Fitting a two-helix minibinder to a HEPN domain

A tyrosine stood out from a helix of the target, a HEPN domain-containing protein, with both helices of a 72-residue minibinder gathered around its ring. A second tyrosine and several charged side chains continued the site along the same face.

The target sequence: MADKTRVAKYQADRTNQKLYFCRLACQAAANTTDKQLYQAHCETAIFHLYGTFLAFLQELGHFYNITLTTPTLLDIEEALSERTQVSPEIQRLQQLQQQGFLADIEHAYHRCLYAVVSDHIVDKTASNDKTEGTVELPDLIVNVVTLSNQWLPDDATIREWRQQFLELIEQLRAGMVEF

The starting binder: DEEEDEEKLALYMAMLPDLARSYNALLEHLKETDDKDDKKEAMKLASSIFENMVEIAEDIEEIRERMRRRRQ

In silico complex, binder last:
């Protein structure tokens, strides 16, 4: 009982620190005019925000007594299903992962890490061309989408996602208390 | 019982340095930041970490005392 509480508080502190790192990175992005530093700070903020999701999964796994050290959302759902249990926390996270800010965070994270690897490449230019996908490759000119990666969120957007996640985590933690 | 105490002690001895590094880094950052909102968030996190460190340290003392008594 006492050791379960100590681990839970330790994990919560680690999750909260990743949220704090995201804040610091967004602040650094807002304070620079160097475009390379700006992108680096925004990517850093996104990495910490996705890391917040991973750290919170450790909190949920611990709360539900799942022995995996790095449980996925699916791992927790499967373990609870075997116990004929339903977790409102998992259901809320799954909903937001399908549609909501968690889906956006995960997409941004993957966008930062991986090269585009699709023969269905849809390049976004400054938000104004998203609706039509009208990019054509006339002859040998392929410069229309240079420097315009519309999928990379700005620091304000990342702060908005951070705030939503912070509030969600506080709400879910309130329901995770045992006596 | 003895095995449980040894496992708890090992775990707590691993967690405490991690928390201490984070706490010390936050204190150093607080000396450098002028942002009022950043100070507020950093202080809140530092307070939580410090409280956890104190609780863990107290539990370590209890475990050590319990282990000492078993030696007869």

A script chose the edits, and each round was compared with the best design so far, called the parent sequence. Every structure and binding change here came from a model's prediction of the interface, and none was measured.

Round 1 tried L45I, at a leucine on the binder's second helix that lay against the target's Asn16, Gln17 and Tyr20. Computed binding went down. Isoleucine kept Asn16 and Tyr20 but lost Gln17, and the binder's Asn52 lost its hydrogen bonds to the target. Branching closer to the backbone probably suited this spot less well.

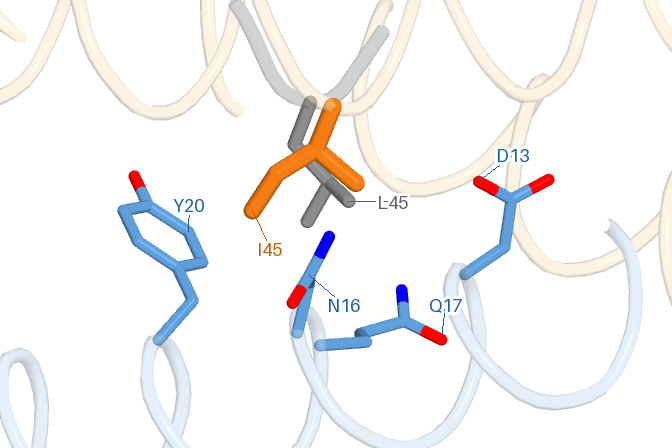
L45I near the target's Asp13, Asn16, Gln17 and Tyr20, with the old side chain gray, the new one orange and target residues blue. In every panel, a dashed line is a polar contact in that particular model; the text follows the consensus of the predictions, so the two can differ.

Round 2 paired M15F with L19M on the first helix, where both original residues rested on the target's Tyr10. The pair ranked about level with the parent sequence, which stayed in place. Both replacements still met Tyr10, and the phenylalanine also reached the target's Val7. Large, greasy side chains seemed able to substitute for one another here.

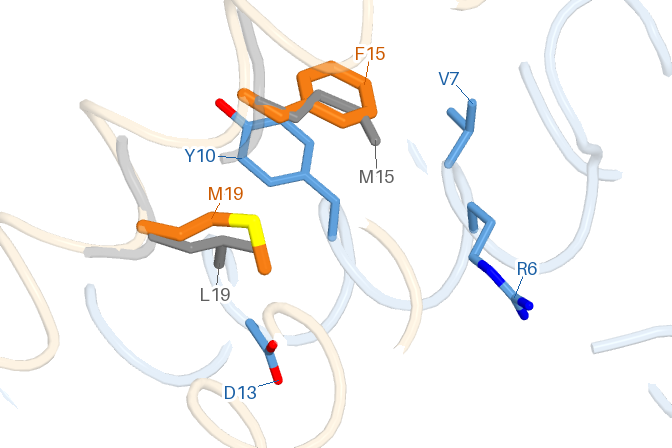
M15F and L19M with the target's Arg6, Val7, Tyr10 and Asp13.

In round 3, I49T replaced a second-helix isoleucine that leaned on the target's Asp13. The predicted effect was strongly negative. Threonine hardly reached Asp13, suggesting that close packing mattered more here than offering the aspartate a polar partner.

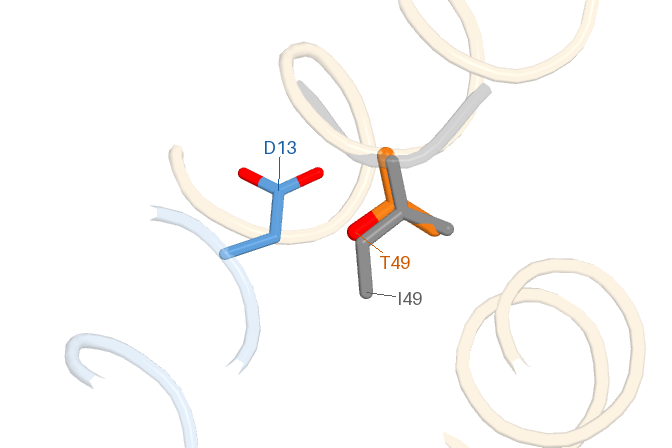
I49T beside the target's Asp13.

Round 4 combined D18A and I49N. The binder's Asp18 had hydrogen-bonded to the target's Tyr10 and formed a salt bridge with Arg14, while Ile49 met Asp13. The calculation disfavored the pair. Alanine still touched Tyr10 but could make neither polar bond, and asparagine only grazed Asp13 and Gln17. Either edit could have been responsible.

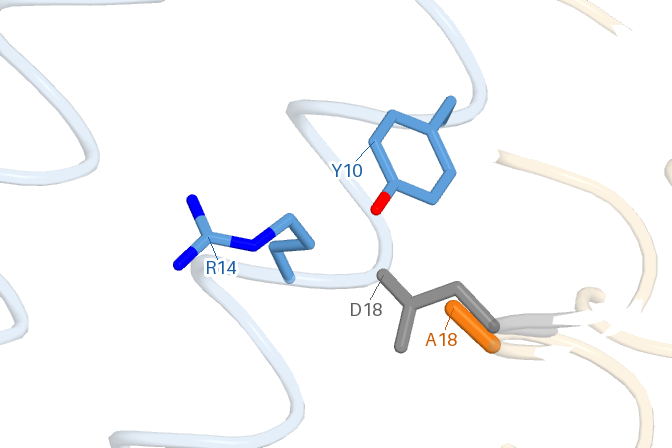
D18A with the target's Tyr10 and Arg14.

Round 5 introduced Y12H and E41H. The binder's Tyr12 had covered the target's Asp3 and Arg6, and Glu41 had lain against Tyr20 and Arg23, forming salt bridges with Arg23 and Arg162. This variant scored below the parent sequence. His12 made only faint contact, while His41 kept the packing without the salt bridges. The binder's Asp37 picked up Arg23, but that apparently did not make up for the smaller ring, the lost charge, or both.

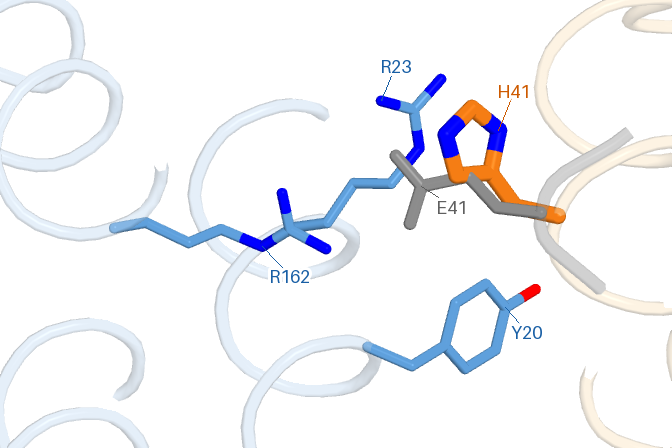
E41H with the target's Tyr20, Arg23 and Arg162.

The edit in round 6 was A42Y, at a second-helix alanine next to the target's Tyr20. It ranked worse. The new ring touched both Tyr20 and Arg23, but the binder's His29 and Asp38 shifted toward other partners and lost their hydrogen bonds to Tyr20. The added bulk may have crowded the space around the target's ring.

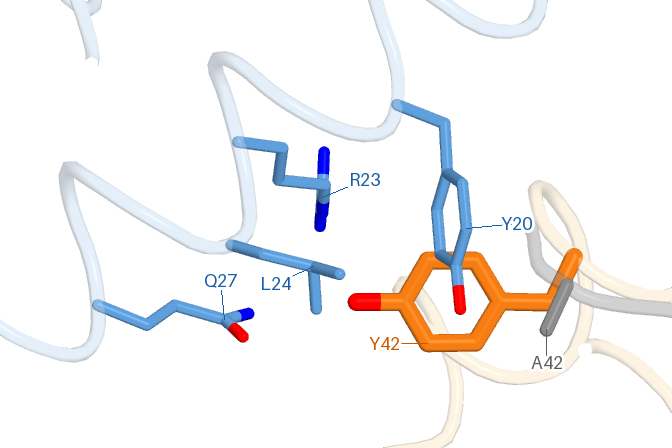
A42Y among the target's Tyr20, Arg23, Leu24 and Gln27.

Round 7 tested I56A, at a second-helix residue that only brushed the target's Arg6. Computed binding fell. Alanine brushed Arg6 too, so the contacts did not explain the drop.

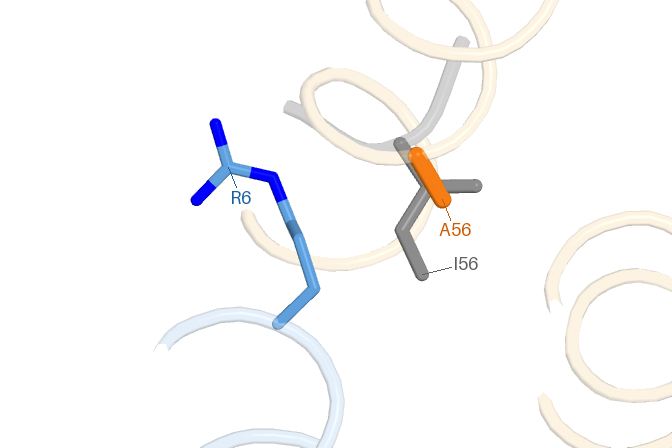
I56A near the target's Arg6.

In round 8, E55D shortened a binder glutamate that lay along the target's Arg6 and formed salt bridges with both Arg6 and Lys9. The predicted effect was roughly neutral, and the edit was not kept. Aspartate still touched Arg6 but bridged only to Lys9, which suggested some freedom in the length of this acid.

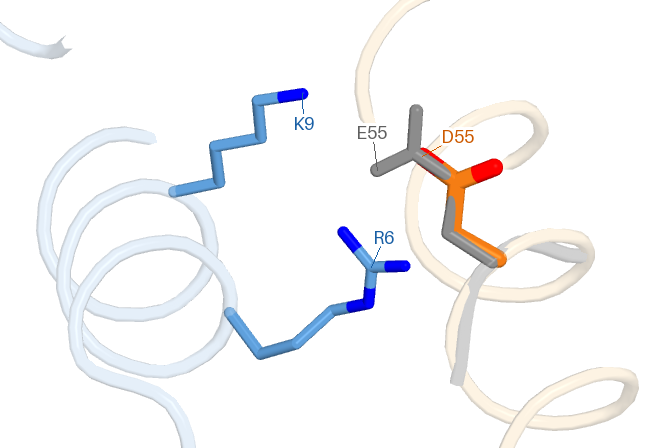
E55D with the target's Arg6 and Lys9.

Round 9 brought N52T and R69K, both on the second helix. Asn52 had touched the target's Lys9 and hydrogen-bonded to its backbone and to Asp13, whereas Arg69 had no lasting contact with the target. Computed binding went up, and this became the parent sequence. Threonine gave up the backbone bond but kept the rest, while the binder's Glu55 settled against Lys9 and Ile56 against Arg6. Lys69 stayed clear of the target. A snugger fit around the threonine was a plausible cause, though neither edit was tested alone.

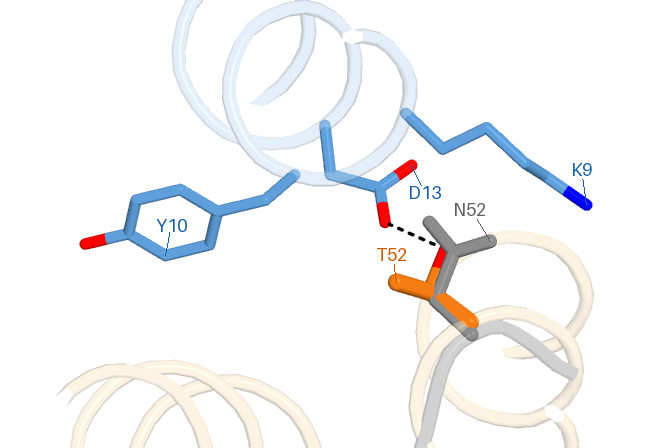
N52T with the target's Lys9, Tyr10 and Asp13.

Round 10 tried H29I and D59W at opposite ends of the interface. The binder's His29 had hydrogen-bonded to the target's Tyr20, and Asp59 had formed a salt bridge with Arg6. The variant scored far below the parent sequence. Isoleucine touched Tyr20 without bonding to it. Tryptophan spread over Ala2, Asp3 and Arg6 and hydrogen-bonded to Asp3, but the salt bridge was gone, as was the packing of the binder's Tyr12. The new contacts seemed a poor trade for the old ones, although the blame could not be divided between the edits.

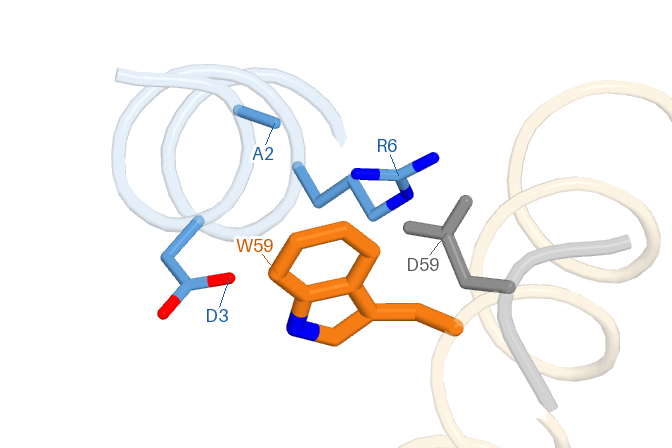
D59W with the target's Ala2, Asp3 and Arg6.

In round 11, M15G removed a side chain that, in this parent sequence, stretched across the target's Arg6, Val7 and Tyr10. Computed binding dropped sharply. Glycine scarcely met Tyr10, the binder's Tyr12 lost its packing, and Asp18 lost its hydrogen bond to Tyr10. The edit probably left a hollow in the interface, and glycine may also have loosened the helix.

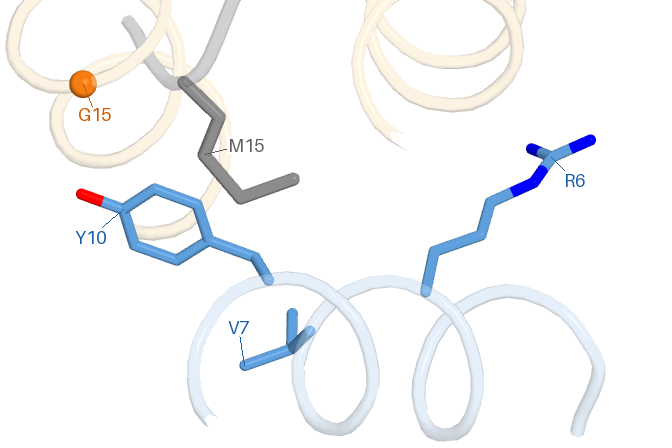
M15G with the target's Arg6, Val7 and Tyr10.

Round 12 changed the same methionine with M15N and added S22G, at a binder serine that hydrogen-bonded to the target's Gln17. The calculation heavily disfavored this combination. Asparagine reached only Tyr10, and glycine could not replace the serine's bond. The result fit a need for hydrophobic bulk at position 15, though S22G may have contributed.

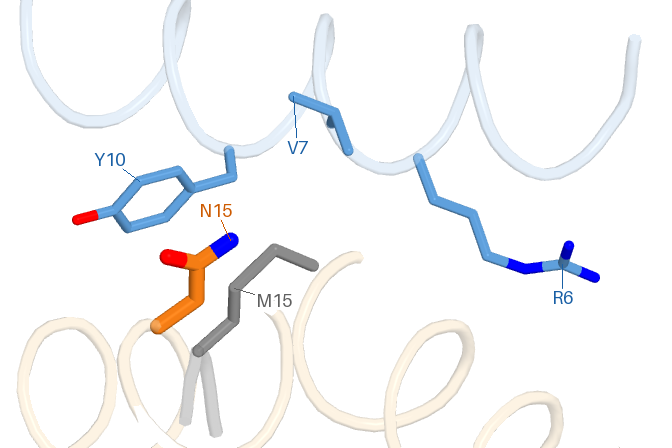
M15N with the target's Arg6, Val7 and Tyr10.

Round 13 tested D38S near the start of the second helix. Asp38 had touched and hydrogen-bonded to the target's Tyr20 and formed a salt bridge with Arg23. The predicted effect was positive, and the edit joined the parent sequence. Serine gave up those contacts for a hydrogen bond to Gln27, while the binder's His29 gained contact with the target's Leu24. A smaller, neutral residue may have let this end seat more comfortably, especially with the binder's Glu41 still pairing with Arg23.

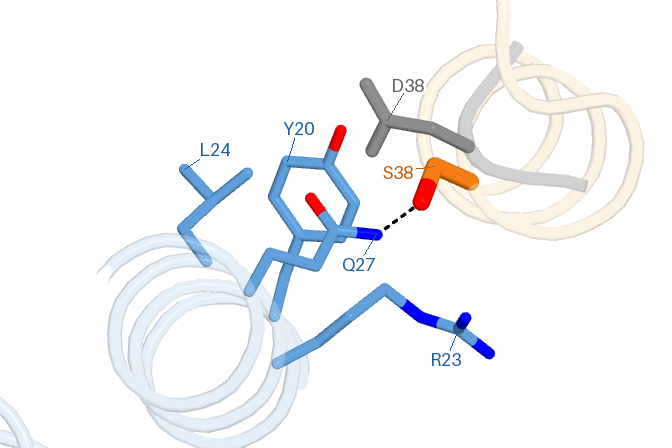
D38S among the target's Tyr20, Arg23, Leu24 and Gln27.

Round 14 made the edit I49A, at the isoleucine resting on the target's Asp13. It ranked worse than the parent sequence. Alanine made little contact with Asp13, and the binder's Thr52 slipped off Lys9. Like threonine and asparagine, alanine seemed to lack the nonpolar bulk to fill this space.

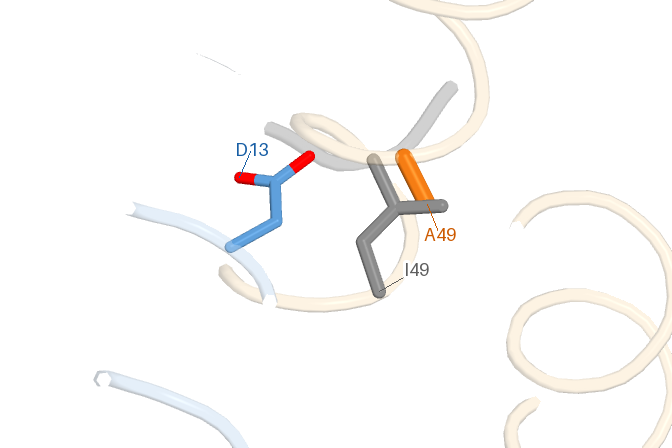
I49A beside the target's Asp13.

In round 15, Y12F took the hydroxyl off the binder tyrosine that covered the target's Asp3 and Arg6. Computed binding was essentially unchanged, so tyrosine stayed. Phenylalanine kept both contacts, implying that the ring did most of the work.

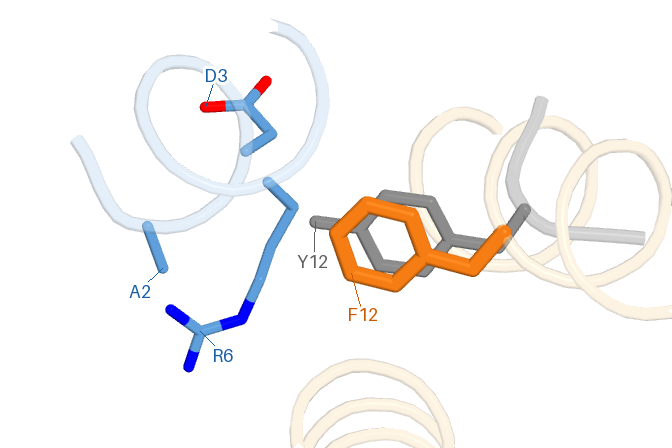
Y12F with the target's Ala2, Asp3 and Arg6.

Round 16 combined Y12F, again at the ring over Asp3 and Arg6, with M43K, at a second-helix methionine that had no regular target partner. The pair scored about the same as the parent sequence and was not adopted. Phenylalanine held its contacts and lysine made no stable ones, consistent with position 43 lying outside the interface.

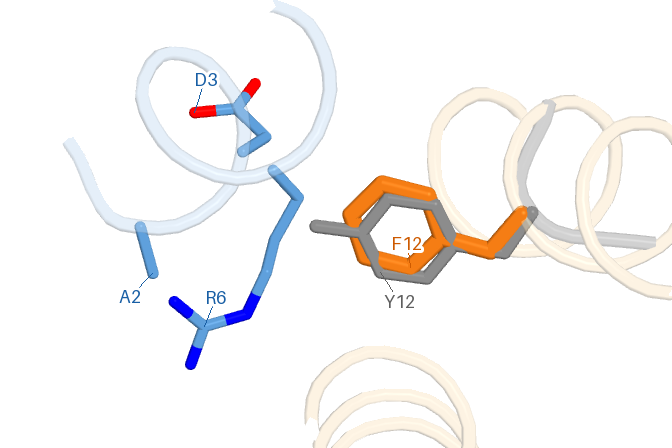
Y12F, from the pairing with M43K, with the target's Ala2, Asp3 and Arg6.

The best design overall came from round 13 and carried D38S, N52T and R69K. It ranked better than the starting binder, and its interface was predicted with confidence.

Its sequence: DEEEDEEKLALYMAMLPDLARSYNALLEHLKETDDKDSKKEAMKLASSIFETMVEIAEDIEEIRERMRKRRQ

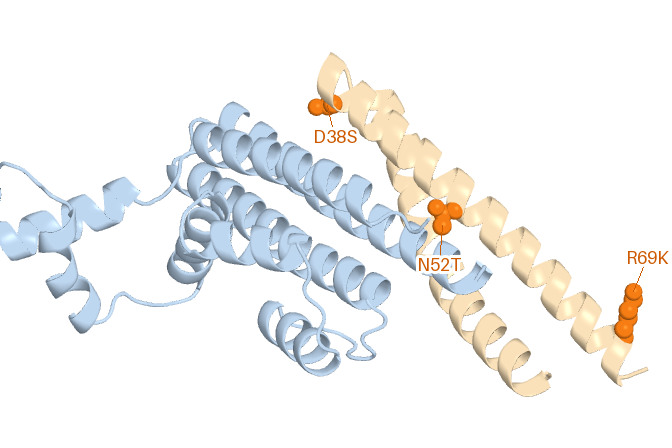
The final complex, with the target pale blue, the binder pale orange and the side chains that differ from the start as orange spheres.

The predictions favored a binder that filled the space along the target's helix with well-sized nonpolar side chains. The clearest cases were a large hydrophobic residue at binder position 15, over the target's Val7 and Tyr10, and isoleucine at 49, against Asp13. Leucine was preferred to isoleucine at 45 and isoleucine to alanine at 56, while either tyrosine or phenylalanine served at 12. Beside the target's Tyr20, the calculation preferred small residues, with alanine at 42 and serine at 38 bonding to Gln27.

The favored design also matched the target's positive charges with acids: binder Asp18 to Arg14, Glu41 to Arg23 and Arg162, and Glu55 and Asp59 to the Lys9 and Arg6 patch. It hydrogen-bonded through Ser22 to Gln17, His29 to Tyr20, and Ser48 and Thr52 to Asp13. The evidence for these polar positions was less direct, since most were changed only in pairs and Ser48 not at all. The changes to avoid, by these predictions, were small or polar residues at 15 and 49, a large ring at 42, and combinations that traded away polar bonds at 18, 22, 29, 41 or 59.